# Mutating a minibinder against a bacterial Trm112 family protein

The binder covers a patch of loops on a bacterial Trm112 family protein, where hydrophobic side chains mix with charged groups and exposed backbone. The 94-residue minibinder meets it mainly through helices 1 and 3.

Target: MPIKDELLKILCCPVSKETVRMMTKKELEQVNSHITDSSCILIEFRSVGGEIIDQKLEEGLITIDEKIIYQVRNNIPHMIPEQGIYVPIDFQFTQLEAT

Starting binder: SSIALQLINSLRNIKRAMGATSSDFDEMIEILEKAREKEEKVRGAMLDFALELKPLLRELRKARGRDPAAERRTMDKIYAAMRRAAREIRRILN

Co-folded model of the target and the binder:
């Protein structure tokens, strides 16, 4: 079942207490392109628990300040503090509008 | 993508994220842009800088918005690392 809008309004990051939103398709693709890119030596997506993220994300929730991602798998948000994924300081989501 | 381009992009993003006004970022980016033309000569120096920078970025993430003193100390380490790498790359290119 998809995540209900009402649930999204009350969810917050268990680490920072920031409000979360669903990641866009473009944001997800940008994150996944780095995760799957073996030539990427600097950009590193690492969990709060210390594990390097090396598998593509299916869907994600992201804090409004864009600092932490939580995986959503089979429409279930994995909102466990140690499973949060830090967005690296040297990563920037690009806002591409093709024209 | 090349190690120089990855460093340039990361430094631009760090500068933006931290609201940094120091010329150290701009100066290092300029050196790295020049270094792209001769990347094989400076590859080792750029990789050494990247490997030094990664753990500093982890420290910065932890401190950002929580511990202003740690944030400042970590930024000072990043500035020092940039200056060391810049000196080494200039030496190799001369």
């Amino acid at each position: 079942m998809p995540i209900k809008d009402e649930l999204l309004k009350i969810l917050c990051c268990p680490v920072s207490k920031e409000t979360v939103r669903m990641m866009t398709k473009k944001e997800l693709e940008q994150v996944n392109s780095h995760i799957t890119d073996s030539s990427c030596i600097l950009i590193e997506f690492r969990s709060v628990g210390g594990e390097i993220i090396d598998q593509k994300l299916e869907e994600g929730l992201i804090t409004i300040d864009e600092k932490i991602i939580y995986q959503v798998r089979n429409n279930i948000p994995h909102m466990i503090p140690e499973q949060g994924i830090y967005v690296p300081i040297d990563f920037q989501f690009t806002q591409l509008e093709a024209t | 993508s090349s190690i120089a381009l990855q460093l340039i992009n990361s430094l631009r993003n760090i500068k933006r994220a931290m609201g940094a006004t120091s010329s150290d970022f701009d100066e290092m980016i300029e050196i790295l842009e020049k270094a792209r033309e001769k990347e094989e000569k400076v590859r080792g120096a750029m990789l050494d800088f990247a490997l030094e920078l990664k753990p500093l970025l982890r420290e910065l993430r932890k401190a950002r918005g929580r511990d202003p003193a740690a944030e400042r100390r970590t930024m000072d380490k990043i500035y020092a690392a940039m200056r060391r790498a810049a000196r080494e790359i200039r030496r190799i290119l001369n």

All structures and binding effects here are computed, and none has been measured. Each variant is compared with its parent, the best design so far. Mutations are always in the binder, and target residues are labelled as such.

## 1. Q6V, R16N, R64F

Here Q6V, R16N and R64F sharply lower predicted binding. Valine cannot replace Q6's hydrogen bonds to the backbone of target S39 and I41. That may matter, but the variant has no reliable pose, and the mutations cannot be judged separately.

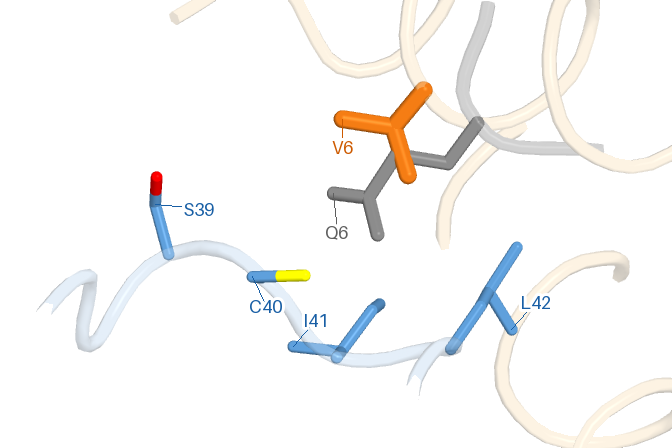
Q6V beside target S39, C40, I41 and L42, with the old side chain gray, the new one orange and target residues blue. In every panel, a dashed line is a polar contact in that particular model; the description keeps to bonds found in a majority of the models.

## 2. Q6T, M18L, K54Y

With Q6T, M18L and K54Y, predicted binding worsens greatly, leaving no trustworthy pose. In the parent, K54 hydrogen-bonds to target I41's backbone and forms a salt bridge with target E44. Tyrosine lacks the charge, and threonine may be too short for Q6's role.

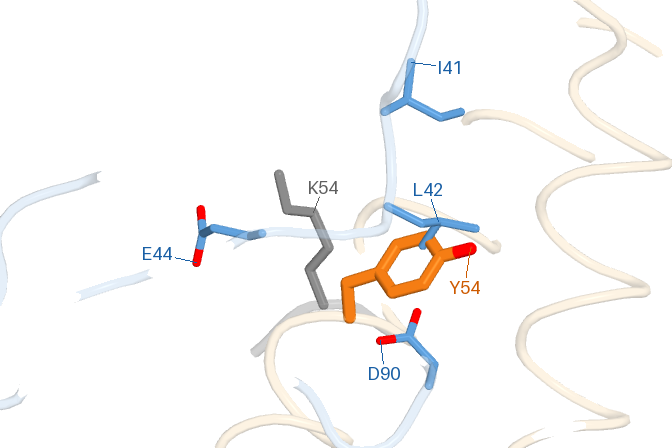
K54Y overlaid on the parent's pose, with target I41, L42, E44 and D90.

## 3. N13L, R58Y, R61D

The prediction for N13L, R58Y and R61D is strongly affinity-reducing, with no dependable pose. Leucine cannot keep N13's hydrogen bond to target D90's backbone, tyrosine drops R58's charge pairing with target E44, and aspartate puts a short acid where R61 meets target Y86 and I89. Any could contribute.

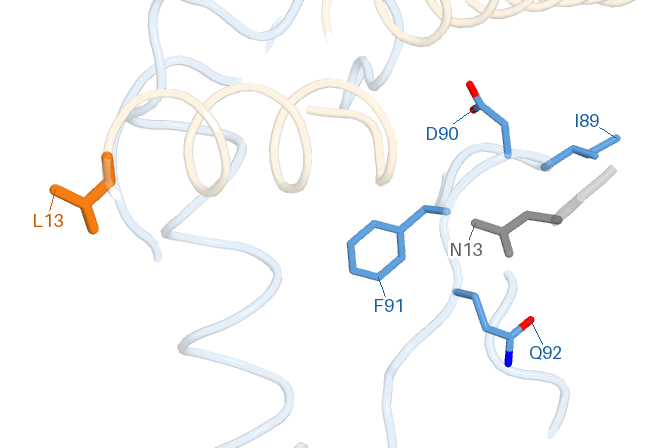
N13L overlaid on the parent's pose, with target I89, D90, F91 and Q92.

## 4. R61V, K62E

In this model, R61V and K62E appear to improve binding. Valine keeps arginine's contacts with target Y86 and I89, plausibly suiting these hydrophobic neighbours. E62 rests against target Y86, whereas K62 had no stable partner. Binder M18 and L53 also settle against target I89 and L42, respectively. Both mutations carry forward.

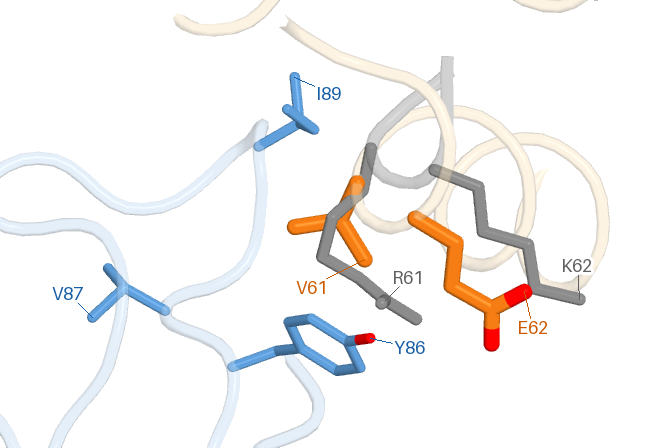
R61V and K62E with target Y86, V87 and I89.

## 5. V61M

Here V61M lowers predicted binding. Methionine still touches target Y86 and I89, but binder E62 loses contact with that tyrosine. A compact side chain probably fits better than a long, flexible one, so valine stays.

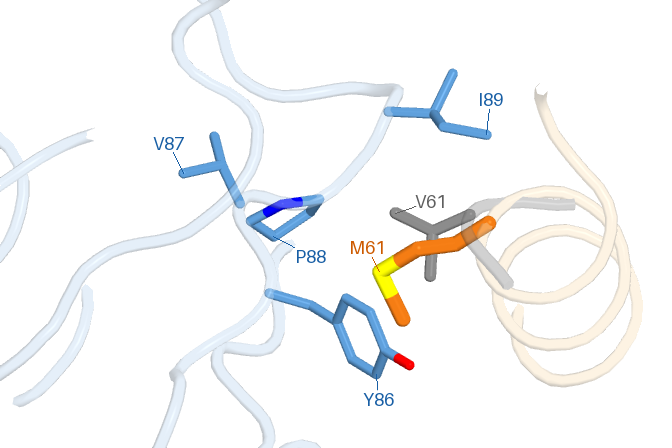
V61M with target Y86, V87, P88 and I89.

## 6. S10N, R16Y, M18R

With S10N, R16Y and M18R, predicted binding falls steeply and the pose becomes uncertain. Asparagine enlarges S10, which hydrogen-bonds to target D90, while arginine brings charge to where M18 lies against target I89. R16 only grazes target Q92 in the parent.

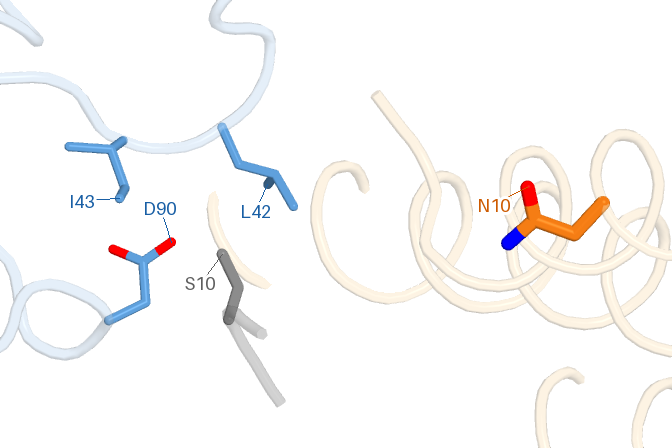
S10N overlaid on the parent's pose, with target L42, I43 and D90.

## 7. R16Y

Alone, R16Y is predicted to enhance affinity. Tyrosine lies against target Q92, which arginine only brushed, perhaps because its ring offers a broader surface. This points to S10N, M18R or both as the previous variant's problem. Y16 joins the parent.

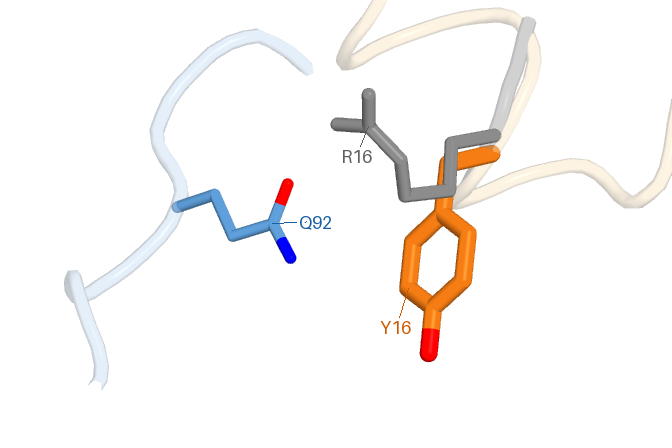
R16Y beside target Q92.

## 8. S10I, L53M, R64Q

In this model, S10I, L53M and R64Q leave the binder much worse at binding, without a credible pose. Isoleucine cannot donate S10's hydrogen bond to target D90, and methionine reshapes L53's contact with target L42. Glutamine removes R64's positive charge beside target K67, but any benefit is hidden.

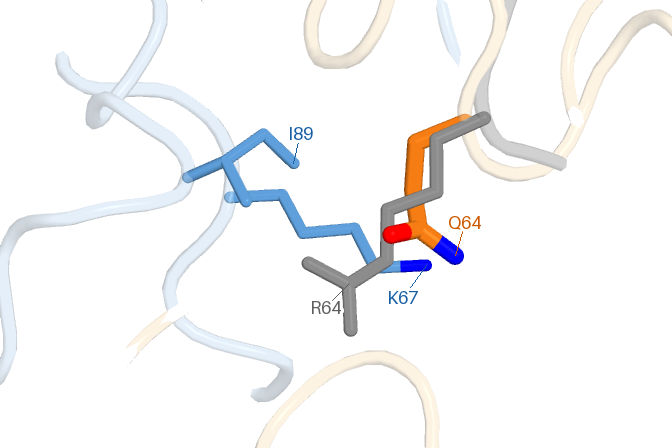
R64Q overlaid on the parent's pose, with target K67 and I89.

## 9. S1T, L53A, E62R

Here S1T, L53A and E62R greatly weaken predicted binding, and no convincing pose emerges. S1 hardly reaches target S39, so likelier causes are shrinking L53 beside target L42 or reversing the charge beside target Y86.

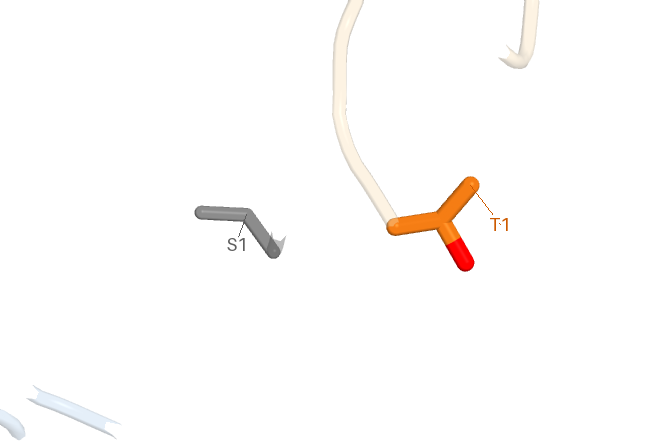
S1T overlaid on the parent's pose, with no target residue close enough to draw.

## 10. I14L, R58K

With I14L and R58K, predicted binding worsens substantially. Leucine keeps I14's contact with target I89 but loses target D90, and binder E62 leaves target Y86. Lysine preserves R58's salt bridge to target E44. Side-chain shape at binder position 14 may matter, though these small changes don't fully explain the drop.

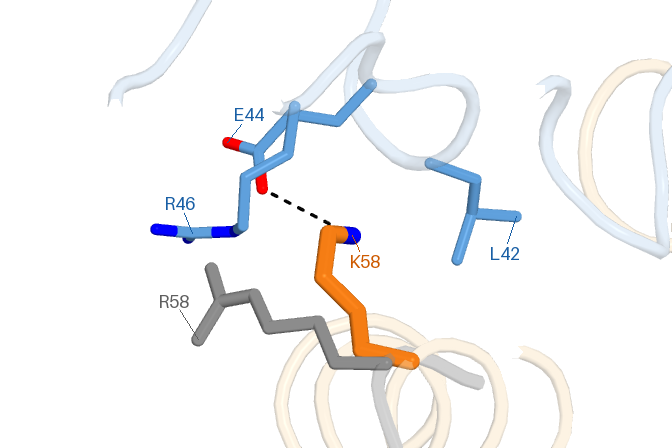
R58K with target L42, E44 and R46.

## 11. I3F, I14K, R64D

The prediction for I3F, I14K and R64D is a large affinity loss, with an unresolved pose. Phenylalanine adds bulk where I3 meets target I41, and lysine puts charge against hydrophobic target I89. Aspartate could in principle attract target K67, but the combination cannot show that.

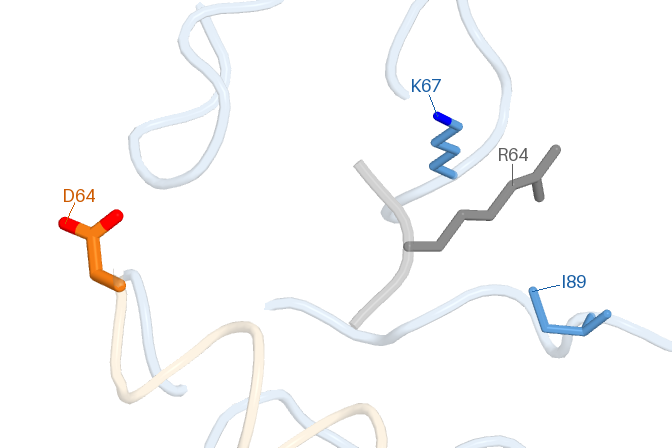
R64D overlaid on the parent's pose, with target K67 and I89.

## 12. Y16K, L60K, R64L

In this model, Y16K, L60K and R64L appear to impair binding severely. No reliable pose remains. The ring beside target Q92 is gone, and L60 and R64, which both touch target I89, change character. Burying K60 there would plausibly be costly.

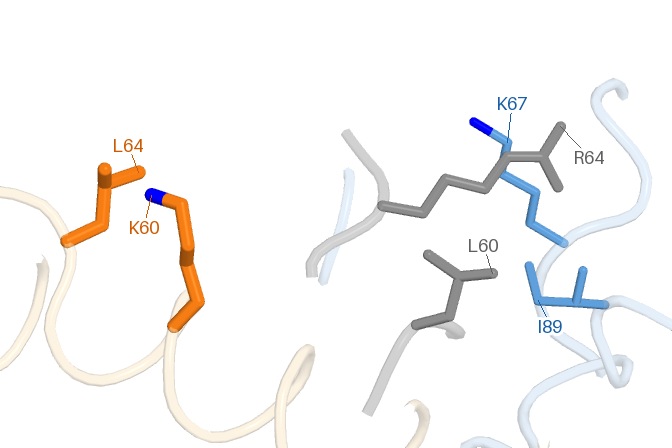
R64L and L60K overlaid on the parent's pose, with target K67 and I89.

## 13. I3L, I14M, E62K

Here I3L, I14M and E62K sharply reduce predicted binding. L3 and K62 only skim target I41 and Y86, respectively, which their predecessors pressed against. Methionine, like leucine earlier, retains target I89 but loses target D90, suggesting that isoleucine's branching helps at binder position 14.

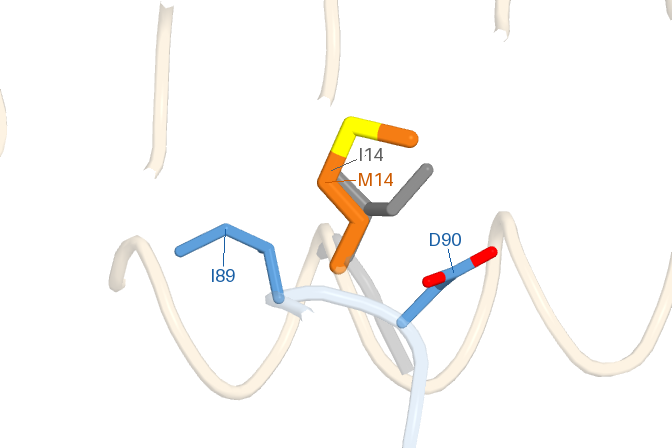
I14M with target I89 and D90.

## 14. G44P, R58Y, E62H

With G44P, R58Y and E62H, predicted binding improves. Y58 lies against target R46, G50 and Y86 and hydrogen-bonds to the backbone of target V48 and G50. It also removes a positive charge beside target R46. H62 adds a hydrogen bond to target Y86, while binder position 44 has no lasting target contact before or after.

These gains apparently outweigh losing the salt bridges from binder R58 and K54 to target E44. R58Y also appeared in variant 3, so context matters, and no mutation earns sole credit. All three carry forward.

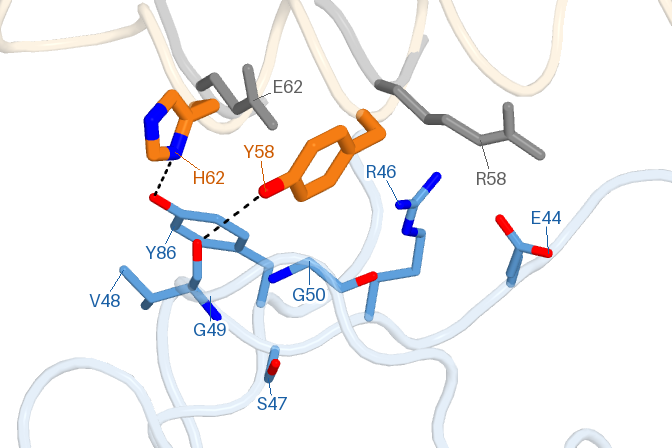
R58Y and E62H with target E44, R46, V48, G50 and Y86.

## 15. S10R

S10R is predicted to be strongly affinity-reducing. Arginine touches target L42, I43 and D90 but loses serine's hydrogen bond to D90. Binder Q6 loses its hydrogen bonds to the target backbone, and binder I3 leaves target I41. The bulk probably displaces helix 1, consistent with the earlier variants carrying larger residues here.

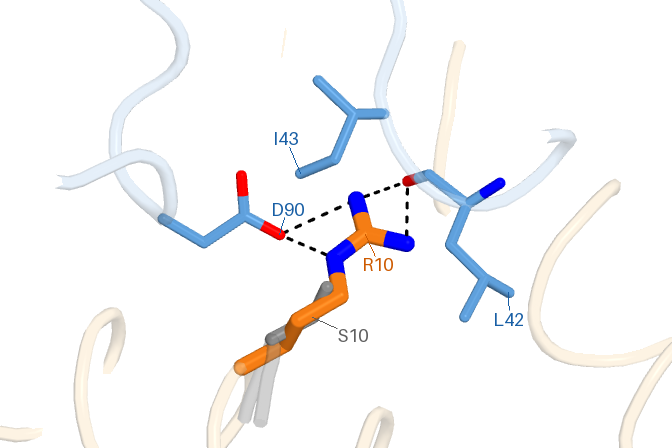
S10R with target L42, I43 and D90.

## 16. L53F

In this model, L53F appears to weaken binding. The ring scarcely meets target L42, which leucine contacted well. Binder Q6 and L7 lose packing against target I41, and binder M18 leaves target I89. Although binder K54 regains its salt bridge, the larger residue seems to disturb the fit.

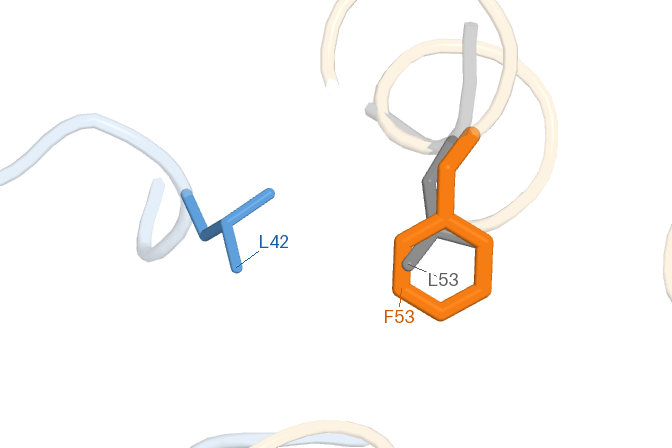
L53F beside target L42.

## 17. L60M, R64Y

Here L60M and R64Y lower predicted binding considerably. Both positions retain target I89, and tyrosine still touches target K67 without the charge repulsion. The losses lie elsewhere: binder Q6 and L7 lose packing against target I41, and binder L57 leaves target L42. Local contacts don't explain this result.

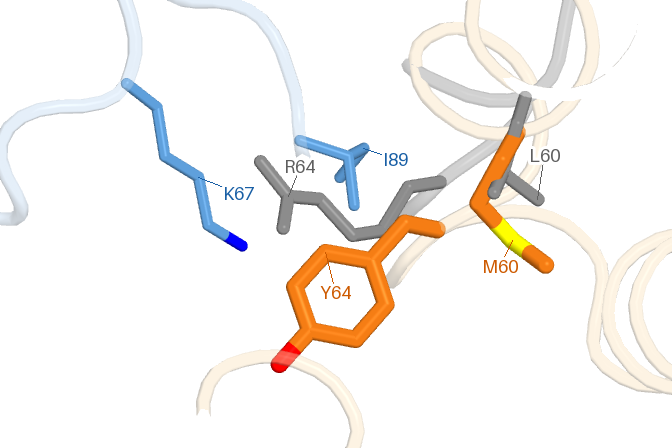
R64Y and L60M with target K67 and I89.

## 18. L57M, R64Y, R66L

With L57M, R64Y and R66L, predicted binding drops heavily. Methionine adds target I89 to leucine's contacts with target L42 and D90, but Y64 loses target I89, and L66 gives up arginine's hydrogen bond to target Y86. Packing against target I41 again suffers. R64Y is shared with the previous variant but never tested alone.

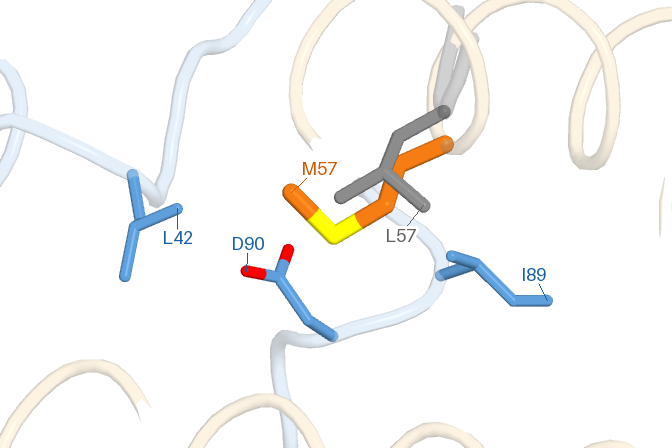
L57M with target L42, I89 and D90.

## The resulting design

Variant 14 is best overall, with a confidently modelled interface and far better predicted binding than the start. It carries R16Y, G44P, R58Y, R61V and K62H (by way of K62E).

Final binder: SSIALQLINSLRNIKYAMGATSSDFDEMIEILEKAREKEEKVRPAMLDFALELKPLLYELVHARGRDPAAERRTMDKIYAAMRRAAREIRRILN

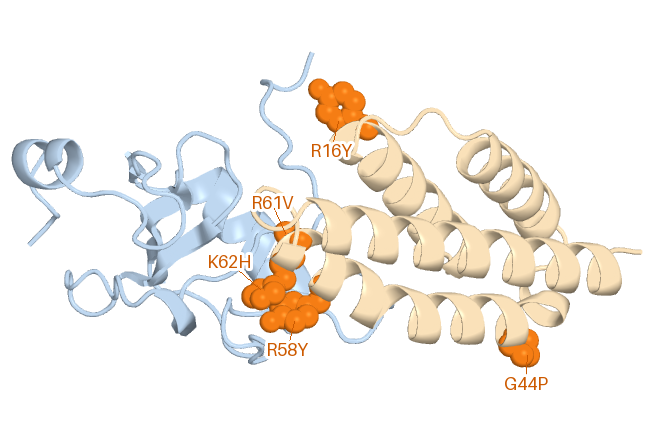
The final complex, with the target pale blue, the binder pale orange and side chains that differ from the start as orange spheres.

## What this target wants

The predictions favor closely fitted aliphatic side chains: binder I3 and L7 against target I41, L53 and L57 against target L42, and I14, M18, L60 and V61 around target I89. They also favor retaining polar anchors, with binder Q6 and K54 hydrogen-bonding to the target backbone, and S10 and N13 to target D90.

Around target Y86, the favored binder combination is Y58, H62 and R66, offering ring surfaces and hydrogen bonds. Tyrosine is also preferred at binder position 16, although its contact with target Q92 is not a steady feature of the final model.

The clearest things to avoid are arginine at binder position 10, phenylalanine at 53 and methionine at 61, each a larger residue predicted to hurt on its own. Evidence against replacing binder I14 or R64, or placing new charges against target I89, is weaker because those mutations always came with others.